The target is a DUF306 domain-containing protein from Gammaproteobacteria, and the sequence shown may be just one domain of it. Its binding site combines a strand surface, bearing arginine, tyrosine, histidine and phenylalanine, with a loop carrying threonine, arginine, lysine and leucine.

Target sequence: MRGLLLLAAIGAALTGCAGDSVKLKQDHSYVVEWIGERPLMDYAHLTVTLGADGRAYGNGGCNHWFAPYTVDGDSLSFGKIGSTRKLCAEALMEQEHRFFQALQGVQRWDISPIEQTRFWPAEGKPIRLWLEEG

Starting binder sequence: DRPLSQEVVDELLRELEEALADVPNPEIDRIRERIREKGGRITVQEMQDYLSDIEGIAMRKFPDRIEEFHAFFDRLLAIVYAN

Co-folded model of the target and the binder:
């Protein structure tokens, strides 16, 4: 009897691939690379996590940040950005401010041909992010 | 980066415990214990980092109290920066 073997080969590989290819992932950290026309300054680490509970959060380079967010198809928007208020180097805090302003302007998302995640304003250049895989 | 005094660290711990008594959280507890263990050797930079982490956790867990936490932690950070 030879009919029992087909199920073993399909398990783990499909789970990972099916989740990644076209979707904006929730409960996963994205690392910011660009804020509009500017790359991040050296050594800065800015992140976005879209919580499944409708709350986004991450690191703004200096402070922790958080906001409510909504996603519906390719529409994405963030509510009022809140953050902690510690002091860092002025250049890092200026970049953080630009990041929070850029988040406030986000209206859409997509995935580029090289699988980069992009958060688009109504006009201008997007925030560009990578899913943190290491 | 300069160390705080044990007196300032003790006051900050007292403030945190009193204000966050209704915010039970094991991560906050671990940070408070770390502050307690370091004592007056904590630097200004280290303390603002600890306070920022605690604030971030509190705001994330209790988003309806964000304005309350802002006011409280701004006051604590002002103490840290004044010393």

This 83-residue minibinder meets the site mainly through helices 3 and 4. All structures and binding outcomes here are computed predictions, not measurements. Each design adds one mutation to the best design so far and is compared with it.

## Design 1: Gln48→Met

Problem: The binder's Gln48, in helix 3, rests against target Lys86 and hydrogen-bonds to the backbone of Leu87. Can methionine stand in?

Solution: By the model, this design is less likely to bind, and it has no reliable placement on the target. Methionine lacks glutamine's amide, so losing the hydrogen bond is a plausible cause.

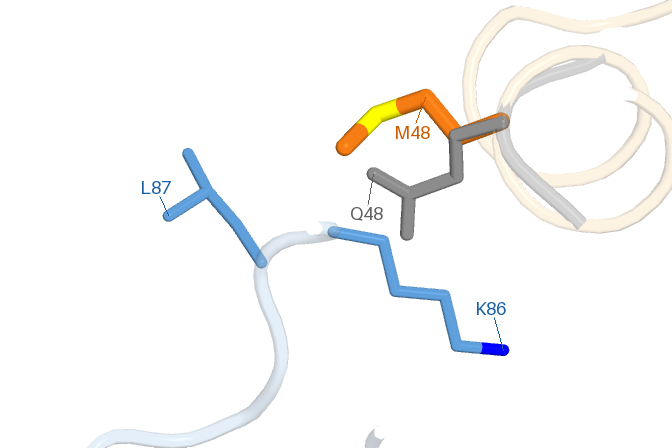
Gln48→Met overlaid on the earlier pose, with the old side chain gray, the new one orange, and target Lys86 and Leu87 blue. Dashes in these pictures mark polar contacts in a single prediction; the text goes by what most predictions agree on, which may be fewer bonds.

## Design 2: Tyr81→Trp

Problem: In binder helix 4, Tyr81 touches target Leu87 and hydrogen-bonds to its backbone. What does tryptophan do here?

Solution: The predicted chance of binding stays about the same, so Tyr81 remains. Tryptophan keeps the Leu87 contact without the hydrogen bond, suggesting that this bond is dispensable.

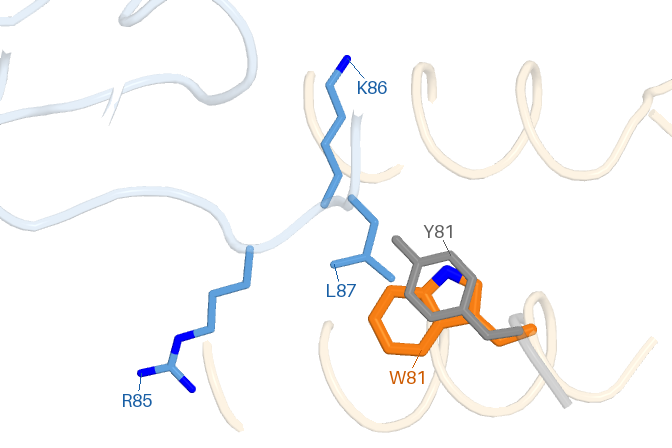
Tyr81→Trp beside target Arg85, Lys86 and Leu87.

## Design 3: Glu55→Tyr

Problem: Glu55, in binder helix 3, lies against target Thr84. How does an aromatic ring fare there?

Solution: The model finds binding less likely and cannot settle on a pose. The added bulk or the lost negative charge could be responsible.

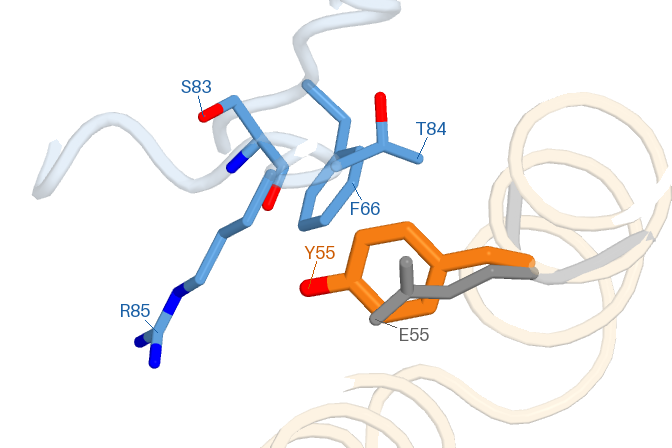
Glu55→Tyr overlaid on the earlier pose, near target Phe66, Thr84 and Arg85.

## Design 4: Met59→Val

Problem: The binder's Met59, in helix 3, contacts target Phe66. What happens with the shorter, branched valine?

Solution: This design is far more likely to bind, by the model, and becomes the best design so far. Valine still touches Phe66, and binder His70 now reaches that ring too. A compact hydrophobic side chain may let both helices close around it.

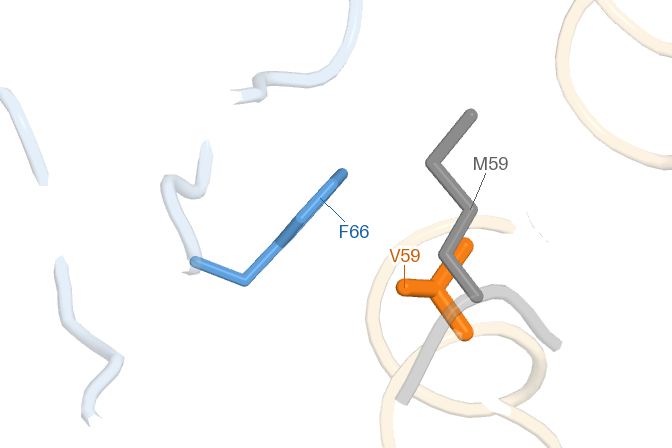
Met59→Val beside target Phe66.

## Design 5: Glu55→Gln

Problem: With Val59 in place, binder Glu55 still touches target Thr84. Can glutamine, similar in shape but neutral, replace it?

Solution: Binding becomes less likely in the model. Gln55 keeps the Thr84 contact, while binder His70 loses its packing against target Arg85 and binder Asp74 gains some. Since size hardly changes, glutamate's charge may matter beside this positive loop.

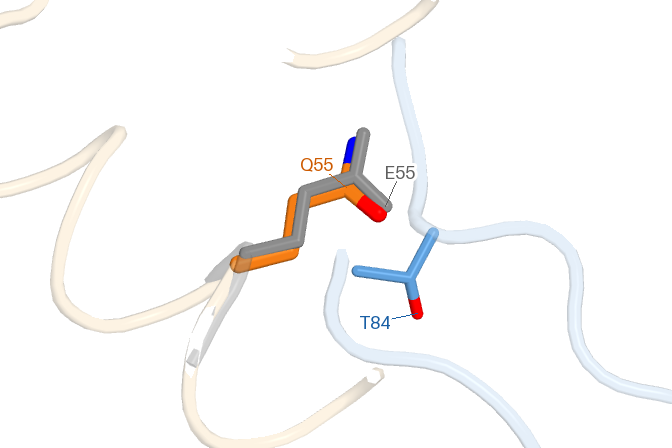
Glu55→Gln beside target Thr84.

## Design 6: Arg60→Tyr

Problem: Arg60, in binder helix 3, lies against target Tyr57. What comes of offering that ring another tyrosine?

Solution: The model rates binding far less likely and gives no dependable pose. Target Asp53 is nearby, so removing the positive charge may cost a favorable attraction.

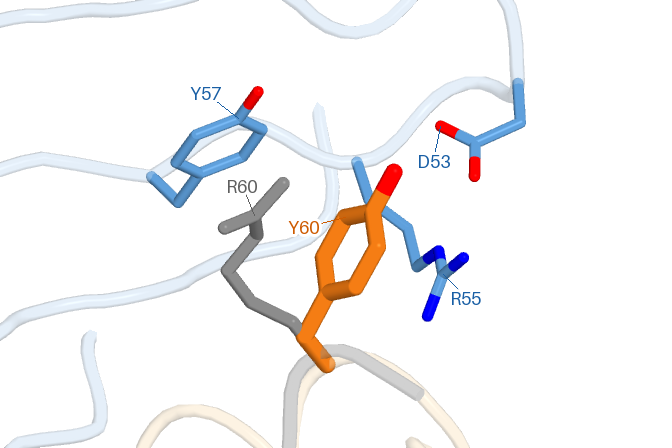
Arg60→Tyr near target Asp53, Arg55 and Tyr57.

## Design 7: Gln48→Met

Problem: Binder Gln48 still touches target Lys86 and bonds to the Leu87 backbone. How does methionine fare now that Val59 is present?

Solution: It leaves the design far less likely to bind, by the model, again without a trustworthy placement. The result on both backgrounds suggests that the amide helps anchor the binder to the loop.

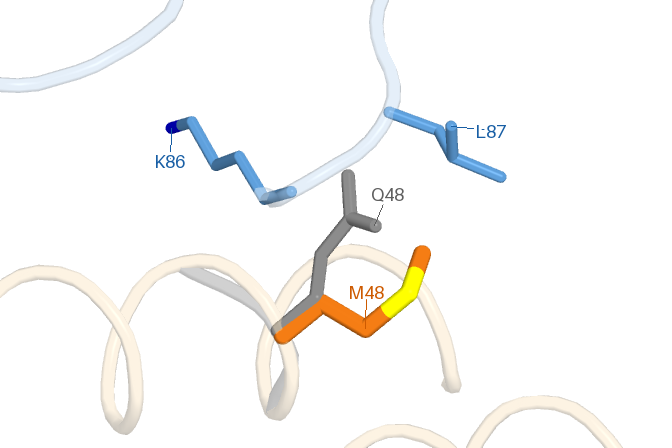
Gln48→Met overlaid on the earlier pose, beside target Lys86 and Leu87.

## Design 8: Asp74→Tyr

Problem: In binder helix 4, Asp74 forms a salt bridge with target Arg85. Can tyrosine take its place?

Solution: Predicted binding is far less likely, and no convincing pose emerges. The ring may be too bulky, although this mutation alone cannot separate size from the loss of charge.

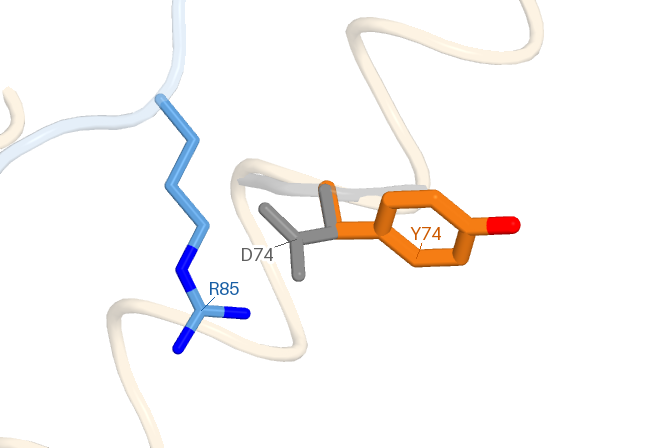
Asp74→Tyr overlaid on the earlier pose, beside target Arg85.

## Design 9: Tyr81→Arg

Problem: Binder Tyr81 contacts target Leu87 and hydrogen-bonds to its backbone. What does a long, positive side chain do here?

Solution: The model considers this design more likely to bind, so Arg81 joins Val59 in the best design so far. Arginine keeps the Leu87 contact and bonds to the backbone of target Arg85. Binder Gln45 now bonds to the Leu87 backbone, while binder Asp74 and Leu77 pack against Arg85. A flexible side chain may let the surrounding residues fit the loop more closely.

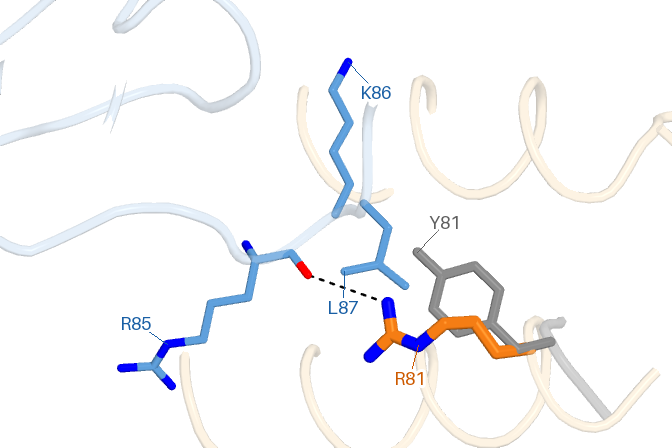
Tyr81→Arg beside target Arg85, Lys86 and Leu87.

## Design 10: Asp74→Arg

Problem: Binder Asp74 now both packs against target Arg85 and forms a salt bridge with it. What follows from reversing its charge?

Solution: By the model, binding is far less likely. Arg74 puts a positive charge close to Arg85, so repulsion probably replaces attraction.

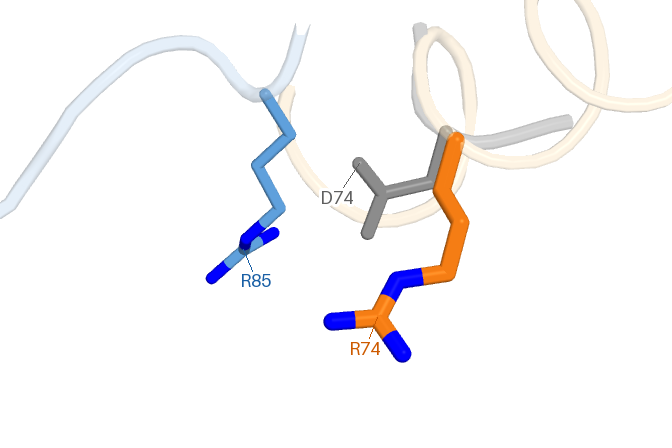
Asp74→Arg beside target Arg85.

## Design 11: Gly56→Pro

Problem: Gly56, in binder helix 3, only grazes target His64 and Thr84. What happens when proline occupies that space?

Solution: The resulting design is far less likely to bind in the model. Proline contacts target His64 and Phe66, and binder Glu55 and His70 gain polar interactions with target Arg85. However, binder Gln45 loses its bond to Leu87, His70 leaves Phe66, and Asp74 stops packing against Arg85. Proline cannot donate a backbone hydrogen bond and may distort the helix.

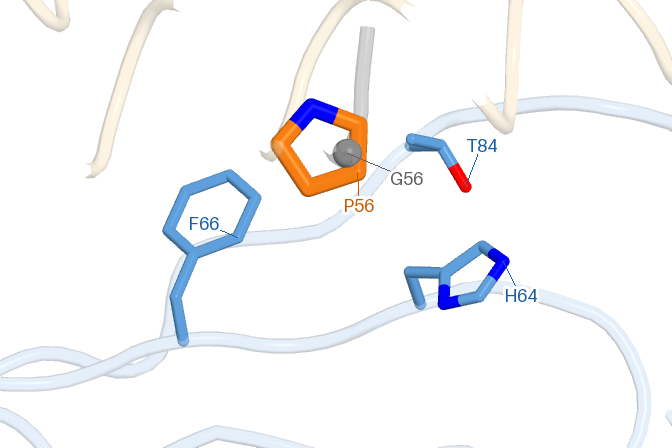
Gly56→Pro beside target His64, Phe66 and Thr84.

## Design 12: Arg60→Phe

Problem: Binder Arg60 rests on target Tyr57. Does a purely hydrophobic ring suit this spot?

Solution: The model makes binding far less likely. Phe60 touches target Tyr57 and Arg55, and its backbone hydrogen-bonds to Arg55, while binder Asp74 loses its packing against Arg85. The extra contacts apparently cannot replace a positive charge near target Asp53.

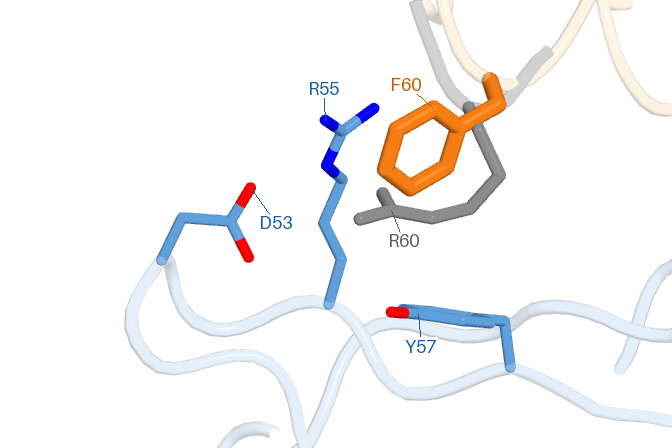
Arg60→Phe near target Asp53, Arg55 and Tyr57.

## Design 13: Arg60→Tyr

Problem: With Arg81 now in the binder, what happens when tyrosine replaces Arg60 against target Tyr57?

Solution: This design is less likely to bind, the model says. Tyr60 does contact Tyr57, so touching that ring seems insufficient. Both aromatic replacements lack arginine's charge and flexibility.

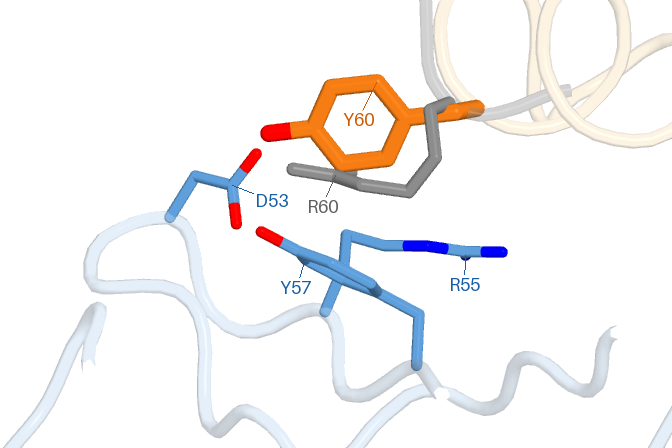
Arg60→Tyr near target Asp53, Arg55 and Tyr57.

## Design 14: Glu55→Ser

Problem: Can a small polar serine serve where binder Glu55 meets target Thr84?

Solution: Binding is predicted to be far less likely, with the binder's placement uncertain. Large, similar-sized and small neutral replacements have all fared worse, which points to the negative charge, perhaps through attraction to nearby target Arg85.

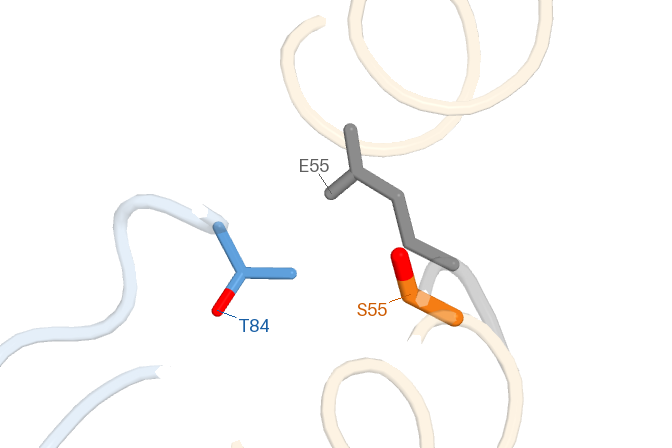
Glu55→Ser beside target Thr84.

## Design 15: Asp74→Leu

Problem: Binder Asp74 meets target Arg85 through both packing and a salt bridge. How does uncharged leucine compare?

Solution: It is about as likely to bind, by the model, and Asp74 stays. Leucine packs against Arg85, while binder His70 loses contact with target Phe66. The salt bridge thus seems replaceable, suggesting that tyrosine's trouble was its size or shape.

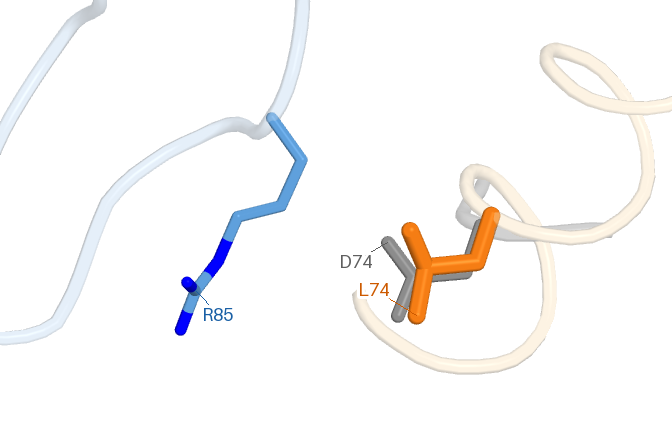
Asp74→Leu beside target Arg85.

## Design 16: Asp49→Tyr

Problem: Asp49, in binder helix 3, forms a salt bridge with target Lys86. What does tyrosine do in its place?

Solution: The model judges binding far less likely and finds no secure pose. The lost charge pair may explain this, though crowding by the ring could too.

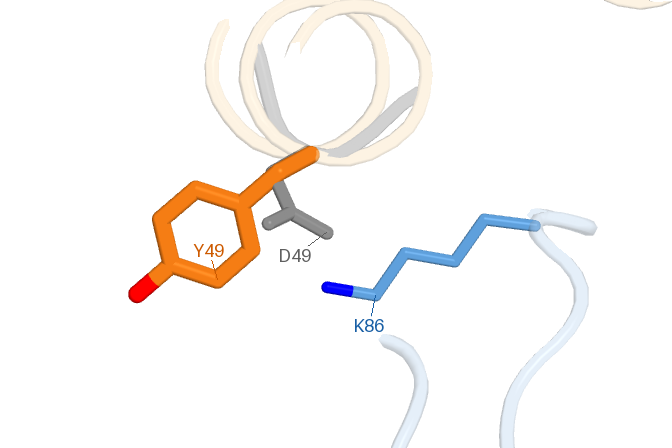
Asp49→Tyr overlaid on the earlier pose, beside target Lys86.

## Design 17: Glu67→Asp

Problem: Glu67, in binder helix 4, has no consistent contact with the target. Does shortening it matter?

Solution: The modelled likelihood of binding is essentially unchanged, and Glu67 is retained. Aspartate keeps the charge and also makes no lasting contact, which probably explains the tie.

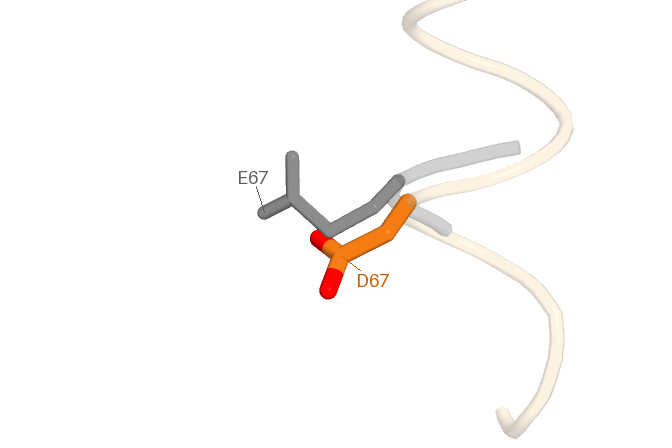
Glu67→Asp, with no target residue close enough to be drawn.

## Design 18: His70→Gln

Problem: His70, in binder helix 4, touches target Phe66 and Arg85. What changes with glutamine?

Solution: Binding is more likely, by the model, making this the best design so far. Gln70 keeps the Phe66 contact, gives up Arg85, and hydrogen-bonds to the backbone of target Ser83. Its flexible amide may reach that backbone more easily than a ring can. Binder Arg81 loses its bond to the Arg85 backbone, so that bond appears optional.

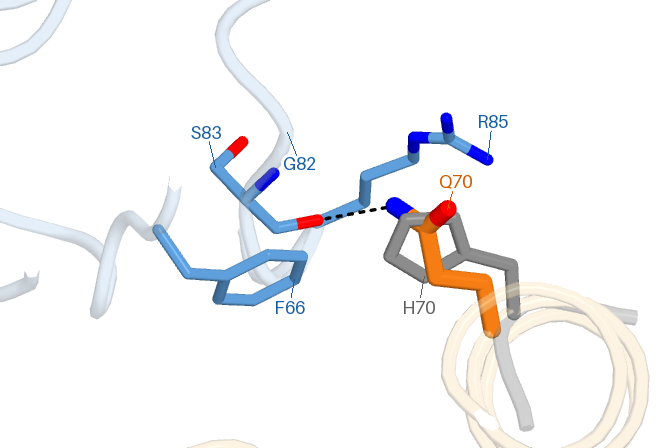
His70→Gln near target Phe66, Ser83 and Arg85.

## Design 19: Ser52→Asp

Problem: Ser52, in binder helix 3, hydrogen-bonds to target Thr84 and fits against Thr84 and Lys86. How does aspartate fare?

Solution: By the model, this design is far less likely to bind. Asp52 keeps those contacts and adds a hydrogen bond to target His64, while binder Arg81 regains its bond to the Arg85 backbone. The contacts do not explain the decline, though burying a charge might be costly.

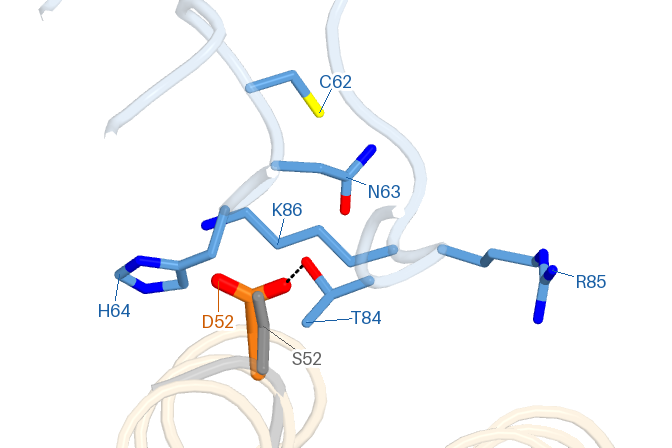
Ser52→Asp near target His64, Thr84 and Lys86.

## What this target wants

The best overall is design 18, carrying Met59→Val, Tyr81→Arg and His70→Gln. Its predicted interface is confident, and by the model it is far more likely to bind than the starting design.

Final binder sequence: DRPLSQEVVDELLRELEEALADVPNPEIDRIRERIREKGGRITVQEMQDYLSDIEGIAVRKFPDRIEEFQAFFDRLLAIVRAN

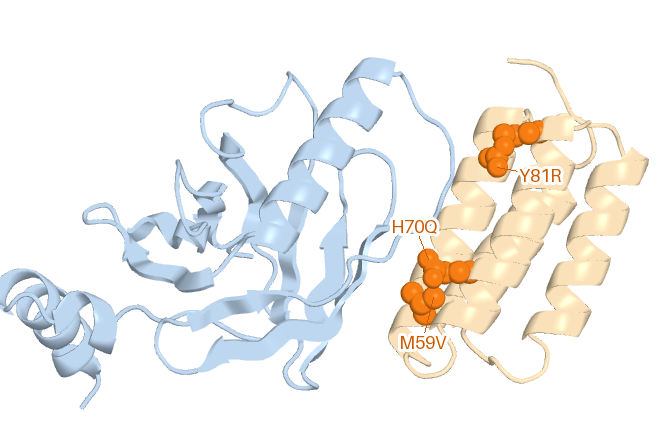
The final complex, with the target pale blue, the binder pale orange, and side chains that differ from the start as orange spheres.

Along the target's loop, the predictions favor polar partners: binder Gln45 and Gln48 for the Leu87 backbone, Gln70 for the Ser83 backbone, Asp49 for Lys86, and a small Ser52 and acidic Glu55 at Thr84. Target Arg85 accepts aspartate or leucine at binder position 74, with Leu77 alongside. Against target Leu87, flexible Arg81 is preferred to an aromatic ring.

On the strands, they favor compact, hydrophobic Val59 against target Phe66, flanked by binder Ile66 and Gln70. Binder Arg60 lies on target Tyr57 and, in the final complex, forms a salt bridge with target Asp53. The binder's own Asp53 bonds to target His64 and its Pro63 touches target Arg55, though neither was varied.

The predictions argue against aromatic rings at binder positions 49, 55, 60 and 74, methionine at 48, aspartate at 52, neutral residues at 55, proline at 56, and a positive charge at 74. Extra contacts alone do not make predicted binding more likely, and suitable size and charge appear to matter more.